Biochemist: The target is an integrase arm-type DNA-binding domain-containing protein from Gammaproteobacteria, possibly just one domain of it: MPRITRPLSPTEIKAAKPKEKEYTLCDGAGLELVIKPNGSKLWRLRYYRPLTKQRNMISFGSWPEMSLAEAREKRSEAKSLLLQSIDPQHVPAWNEEVQKPAQRKALRVFCCP

The starting design is an 87-residue minibinder: SMRLRIGVKLLDVLDDPMDLAEAYGESEKVVGDAFELTFADRLDEAFRVAIRWIRRMMRKYRNDPEMSRNLRRSLRDALYWYRKLRQ

Modelled complex:
Amino acid sequence: MPRITRPLSPTEIKAAKPKEKEYTLCDGAGLELVIKPNGSKLWRLRYYRPLTKQRNMISFGSWPEMSLAEAREKRSEAKSLLLQSIDPQHVPAWNEEVQKPAQRKALRVFCCP
Amino acid sequence: SMRLRIGVKLLDVLDDPMDLAEAYGESEKVVGDAFELTFADRLDEAFRVAIRWIRRMMRKYRNDPEMSRNLRRSLRDALYWYRKLRQ
Repeated sequence: MPRITRPLSPTEIKAAKPKEKEYTLCDGAGLELVIKPNGSKLWRLRYYRPLTKQRNMISFGSWPEMSLAEAREKRSEAKSLLLQSIDPQHVPAWNEEVQKPAQRKALRVFCCP
Repeated sequence: SMRLRIGVKLLDVLDDPMDLAEAYGESEKVVGDAFELTFADRLDEAFRVAIRWIRRMMRKYRNDPEMSRNLRRSLRDALYWYRKLRQ
């Protein structure tokens, strides 16, 4: 079956039951929800790497802690980073660097596009 | 910015056709060219390549109701954001 599907609804996500093996629900444009056998529901994004022909995948949260609307916003943020030549897997899920004032000793990284 | 948002939407539009190309063994060069153009900020060219490809797939899969519905949605979105780009 092709992967082109209609967008998910919160009702579908709520009703999704765990199965013997993990499976995915697809929202389109690379956003997936993985239903684990233990009942966990995890957000993933498949994306196309800049300058390569390879697809990559990042995980960035769980339902219901991250809603469908929030997951879609994360998808857009990741793609905005890709257009700025930044691979989302190299950016922390939340930025704690502002919260780490004492760790300036050796790890200054120049992030210039 | 509006240009960056349009680029994000173009990436969204391209993801579904790329999945189609992989699943059905279609030539992925055209869709890959559209991705490369998008990353190079050549959005007008990328949209033209994407729209042409989507229309070709719509003709090829015209007898598949689910595929046709999904491709029509992709075309509608592509045309909407292409119009935004050209304003």

How does it sit on the target?

Structural biologist: The structures and binding outcomes are all predictions, unsupported by experiment. Binder helix 1 supplies most of the interface. Its L4, V8 and L11 lie along the target helix bearing S76, K79, S80 and L83. An acidic stretch follows: D12 and D15 form salt bridges with target K79, D19 with target R46 and R55, and E22 with target R55. On helix 2, F35 meets target Y48, and F39 rests against target P50, L82 and L83. Helix 4 reaches the target's N-terminal loop.

Biochemist: What does R73K do in binder helix 4?

Structural biologist: It is expected to hurt. The arginine leans on target P7, whereas lysine finds no lasting partner. The flat guanidinium group may suit the proline ring better than a small amine does.

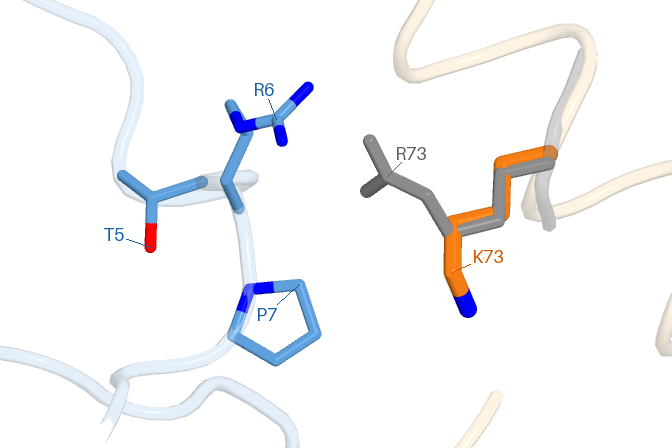
R73K near target T5, R6 and P7, with the old side chain gray, the new one orange and target residues blue. Each close-up shows one of several predicted models, with close polar atoms joined by dashes; a bond that most other predictions lack is treated as absent in the text.

Biochemist: And M67Y, on the same helix?

Structural biologist: That mutant is a far poorer predicted binder. Methionine only grazes target I4, and with tyrosine the binder cannot be placed reliably. So light a contact does little to explain the loss.

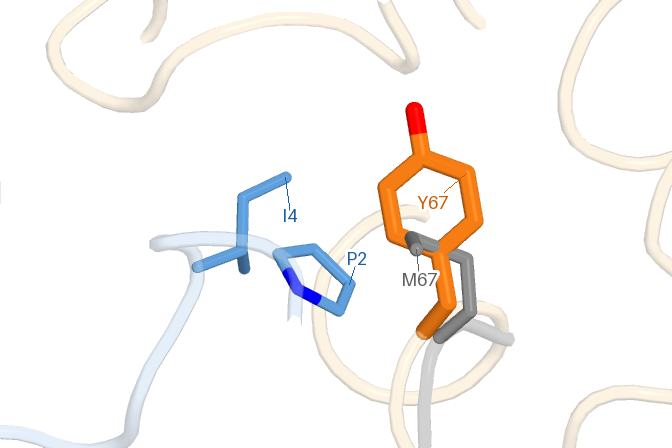
M67Y overlaid on the starting pose, beside target P2 and I4.

Biochemist: How does V8L fare in helix 1?

Structural biologist: It comes out far behind in the prediction. Valine nestles among target S76, K79 and S80, while the leucine mutant has no dependable binding mode. I suspect the helices approach too closely for a longer side chain.

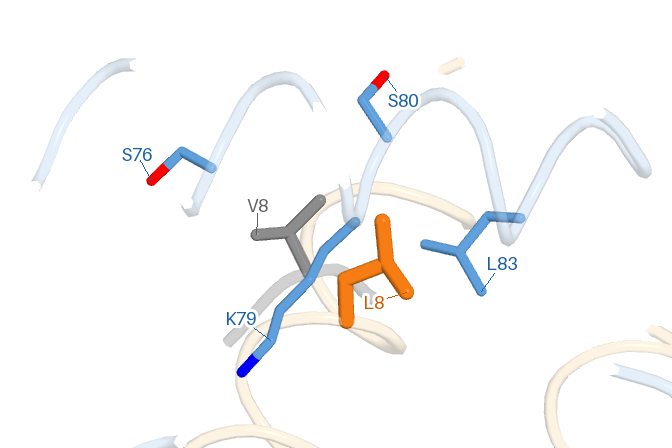
V8L overlaid on the starting pose, with target S76, K79, S80 and L83.

Biochemist: What about D15L?

Structural biologist: It is expected to hurt badly. Aspartate touches target A29 and pairs with target K79. Leucine cannot form that salt bridge, which may be why the docking becomes uncertain.

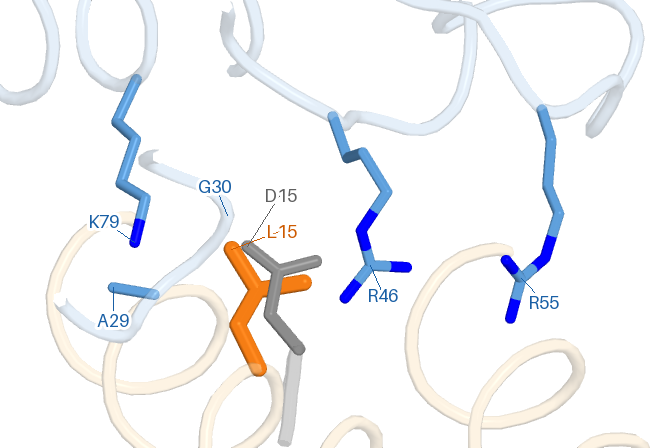
D15L with target A29, R46, R55 and K79.

Biochemist: Suppose M18W and E22N go in together?

Structural biologist: The pair makes a much poorer predicted binder, with no trustworthy placement. M18 originally lies against target Y48, and E22 pairs with target R55. Tryptophan adds bulk and asparagine removes a charge, so either or both could be responsible.

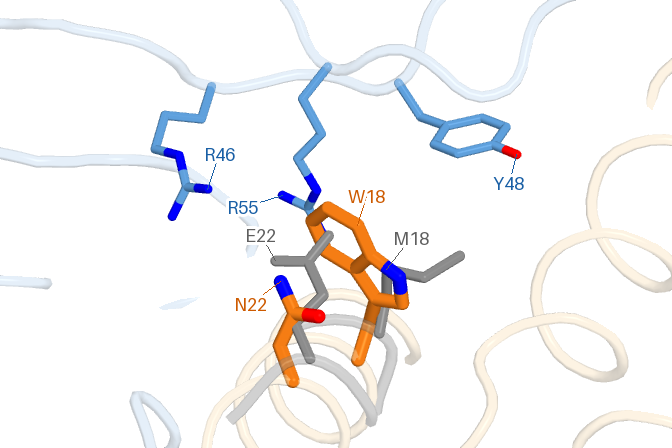
M18W and E22N overlaid on the starting pose, near target R46, Y48 and R55.

Biochemist: What happens with F39R, in helix 2?

Structural biologist: The prediction puts it far behind. Phenylalanine covers the nonpolar patch of target P50, L82 and L83, and the arginine mutant yields no convincing complex. Burying a charge there is probably costly.

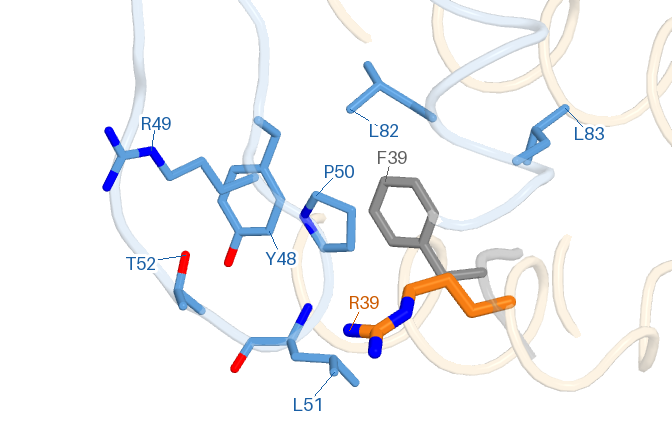
F39R overlaid on the starting pose, with target Y48, P50, L82 and L83.

Biochemist: And L4F with E66D?

Structural biologist: Together they are expected to hurt greatly, and the binder's position becomes unclear. L4 normally contacts target L83, while E66 in helix 4 has no regular partner. That makes the bulky ring the likelier cause, though the mutations are not separated.

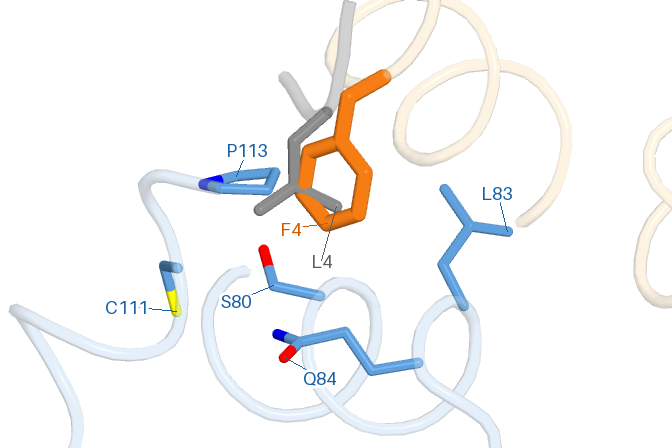
L4F near target S80, L83 and Q84.

Biochemist: How about G7A and Y24F, both in helix 1?

Structural biologist: This mutant is a poorer predicted binder. Alanine settles against target L83, which glycine only skims, and binder V8 also gains contact with it. The ring at 24 trades a faint touch on target P2 for packing against target M1. These contacts don't explain the decline, but they show that extra packing need not improve a design.

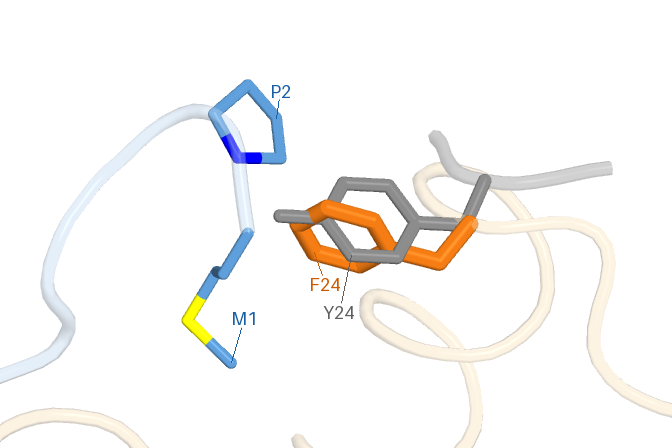
Y24F beside target M1 and P2.

Biochemist: What do L4V and F35V do together?

Structural biologist: They leave the mutant far behind in the prediction, without a reliable fit. Both side chains shrink, so they may fall short of their former partners, target L83 and Y48 respectively. I can't divide the blame.

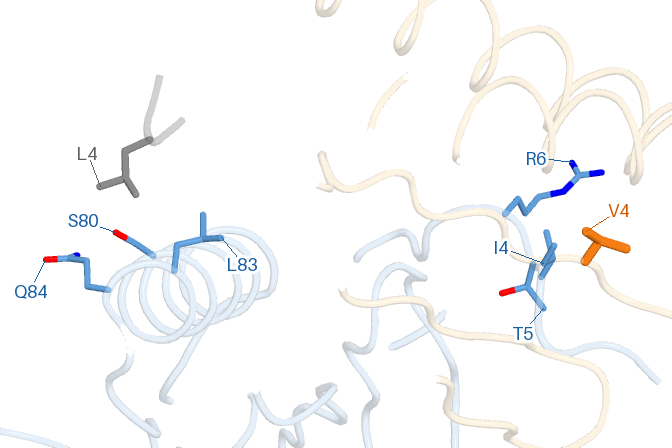
L4V overlaid on the starting pose, with target S80, L83 and Q84.

Biochemist: And F35I alone?

Structural biologist: That is also a far poorer predicted binder, and its placement is unresolved. Isoleucine stays hydrophobic but gives up the ring that meets target Y48, suggesting that aromatic shape or reach matters here.

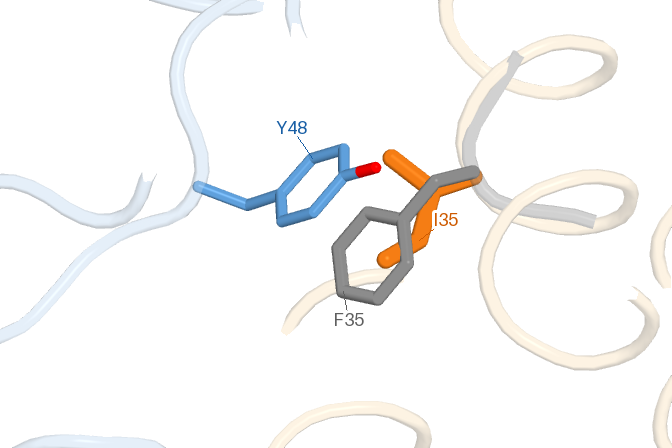
F35I overlaid on the starting pose, next to target Y48.

Biochemist: Back in helix 1, what about L11Y?

Structural biologist: It is expected to hurt severely. Leucine fits against target K79 and L83, presumably using the lysine's hydrocarbon stem. Tyrosine gives no credible arrangement, perhaps because it is too large and polar for that spot.

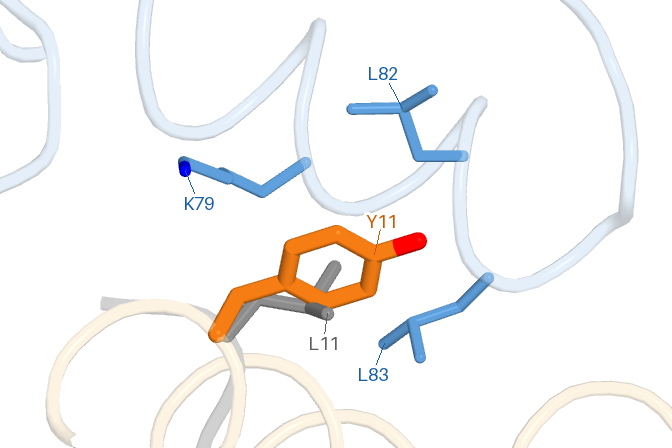
L11Y with target K79, L82 and L83.

Biochemist: How does D19I compare?

Structural biologist: It falls far behind in the prediction, so the starting design is still the current lead. Aspartate bridges target R46 and R55, and with isoleucine no clear binding mode emerges. Those neighboring arginines probably need a countercharge.

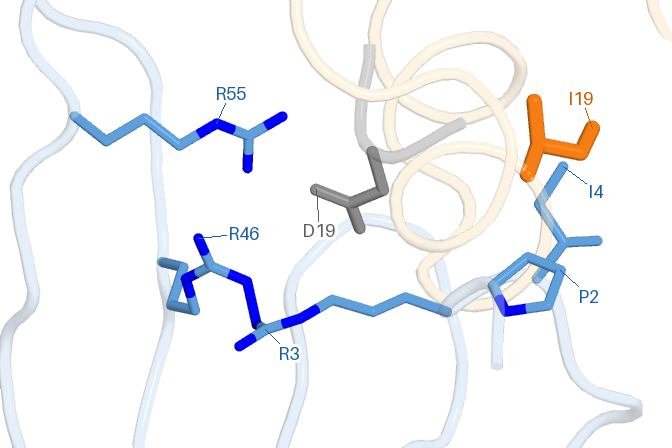
D19I overlaid on the starting pose, near target R3, R46 and R55.

Biochemist: What does F39Y do?

Structural biologist: It gives a better predicted binder, which becomes the current lead. Tyrosine keeps the contacts with target P50, L82 and L83 and adds a hydrogen bond to the backbone of target Y48. Unlike arginine, it seems to preserve the ring's fit while satisfying a polar group at the patch's edge. Gains elsewhere may contribute: binder V8 meets target L83, binder L20 meets target P2, and binder D19 pairs with target R3.

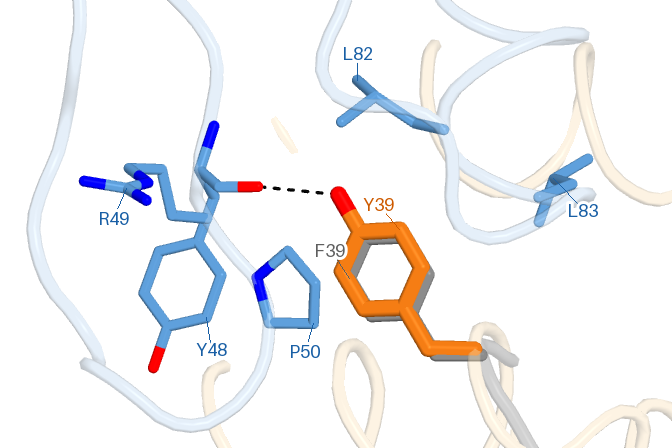
F39Y with target Y48, P50, L82 and L83.

Biochemist: On that background, what about P17I with E36M?

Structural biologist: The pair comes out ahead in the prediction, and both join Y39 in the current lead. In helix 2, glutamate only brushes target Y48, P50 and K53, whereas methionine lies firmly against that lysine. Position 17 has no persistent target contact either way, though replacing proline may steady helix 1. Binder L4 gains target S80, while binder L20 and Y24 lose target P2 and the salt bridge to target R3 disappears. Neither mutation can be credited alone.

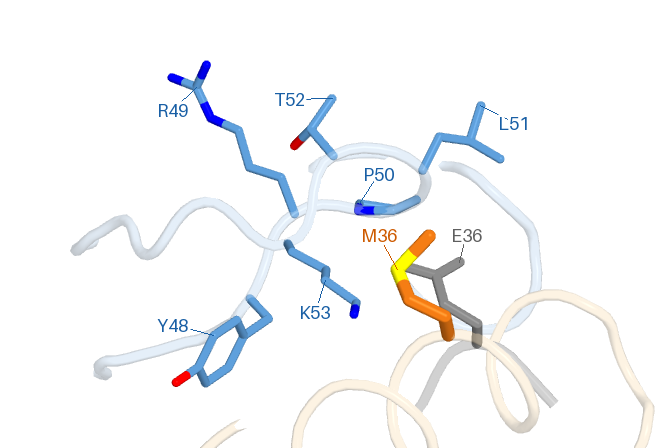
E36M near target Y48, P50 and K53.

Biochemist: And L11D?

Structural biologist: It is a much poorer predicted binder than the current lead. Position 11 leaves target K79 and L83 for target A29 and a salt bridge with target R46. The whole binder shifts, gaining other contacts around those residues, but its L4 loses target S80 and L83, and its V8 loses target S76. Taken with L11Y, this suggests that leucine holds helix 1 in register.

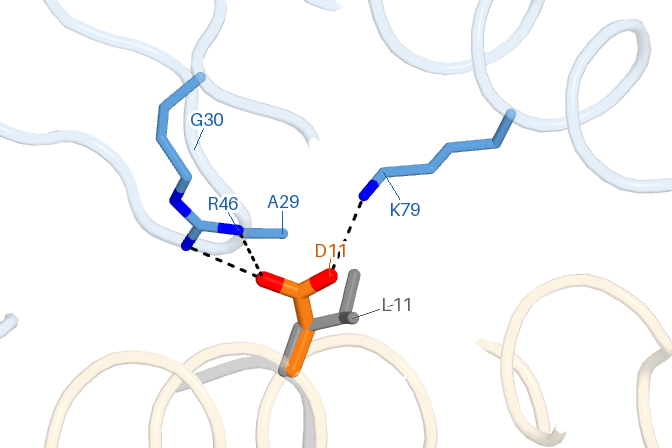
L11D with the earlier binder laid onto the mutant's pose, near target A29, G30, R46 and K79.

Biochemist: What about N70D, in helix 4?

Structural biologist: It comes out about level in the prediction and is not kept. In the current lead, asparagine just skims target T5, while aspartate hydrogen-bonds to it. The bond may only repay the cost of taking water away from a charge.

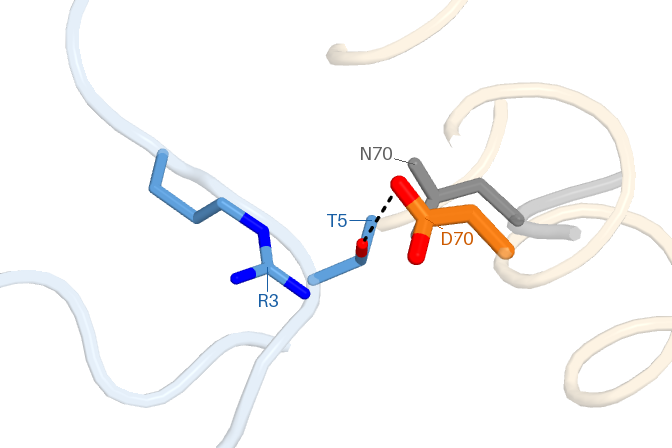
N70D beside target R3 and T5.

Biochemist: And next door, R69K?

Structural biologist: Predicted binding is essentially unchanged, so R69 stays. Neither side chain engages the target consistently, and both are positive, which probably explains the indifference.

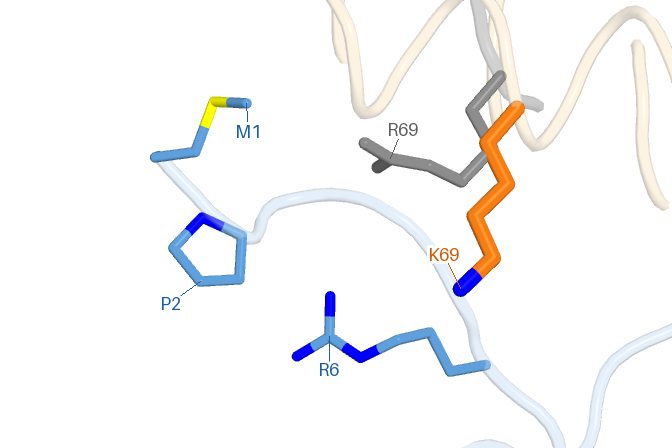
R69K with target M1, P2 and R6.

Biochemist: How does T38A fare in helix 2?

Structural biologist: It is expected to help, and it enters the current lead. Threonine and alanine both make only glancing contact with target L83, but binder M36 now reaches target P50. Alanine favors helices and may let this one settle closer, so the benefit could be indirect.

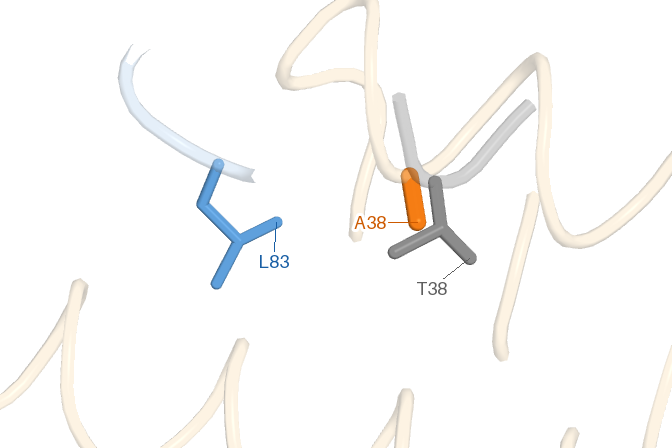
T38A beside target L83.

Biochemist: Which design is best overall?

Structural biologist: The one carrying P17I, E36M, T38A and F39Y, a far better predicted binder than the start, with a confidently modelled interface: SMRLRIGVKLLDVLDDIMDLAEAYGESEKVVGDAFMLAYADRLDEAFRVAIRWIRRMMRKYRNDPEMSRNLRRSLRDALYWYRKLRQ

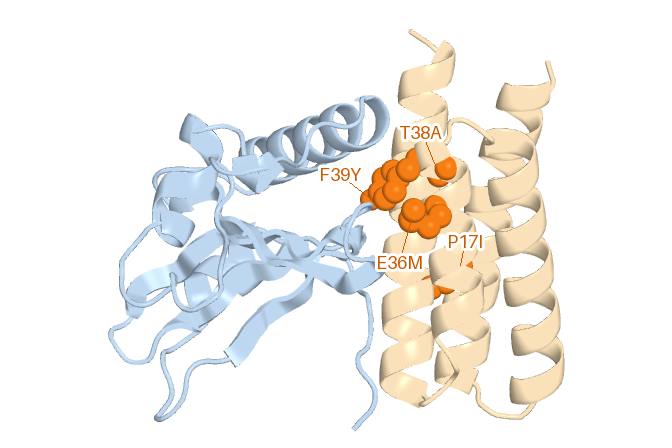
The final complex, with the target pale blue, the binder pale orange and the side chains that differ from the start as orange spheres.

Biochemist: So what does this target want from a binder?

Structural biologist: The predictions favor closely fitted aliphatic side chains, binder L4, V8 and L11, along the target helix from S76 to Q84. Beside them they favor acids: binder D12 and D15 for target K79, and binder D19 and E22 for the target's R46 and R55 patch. Binder D16 adds a hydrogen bond to the backbone of target A29.

Around target Y48 and P50, they favor rings at binder 35 and 39, especially a tyrosine at 39 that can reach the backbone, with methionines at 18 and 36 alongside. Alanine is preferred to threonine at 38, while I17 and M36 are supported only as a pair. Helix 4 tolerates conservative mutations at 69 and 70 but does better keeping M67 and R73.

They argue against replacing the acids at binder 15 or 19 with hydrophobic residues, enlarging 8 or 11, removing the ring at 35, or putting a charge at 11 or 39, even when a new salt bridge appears.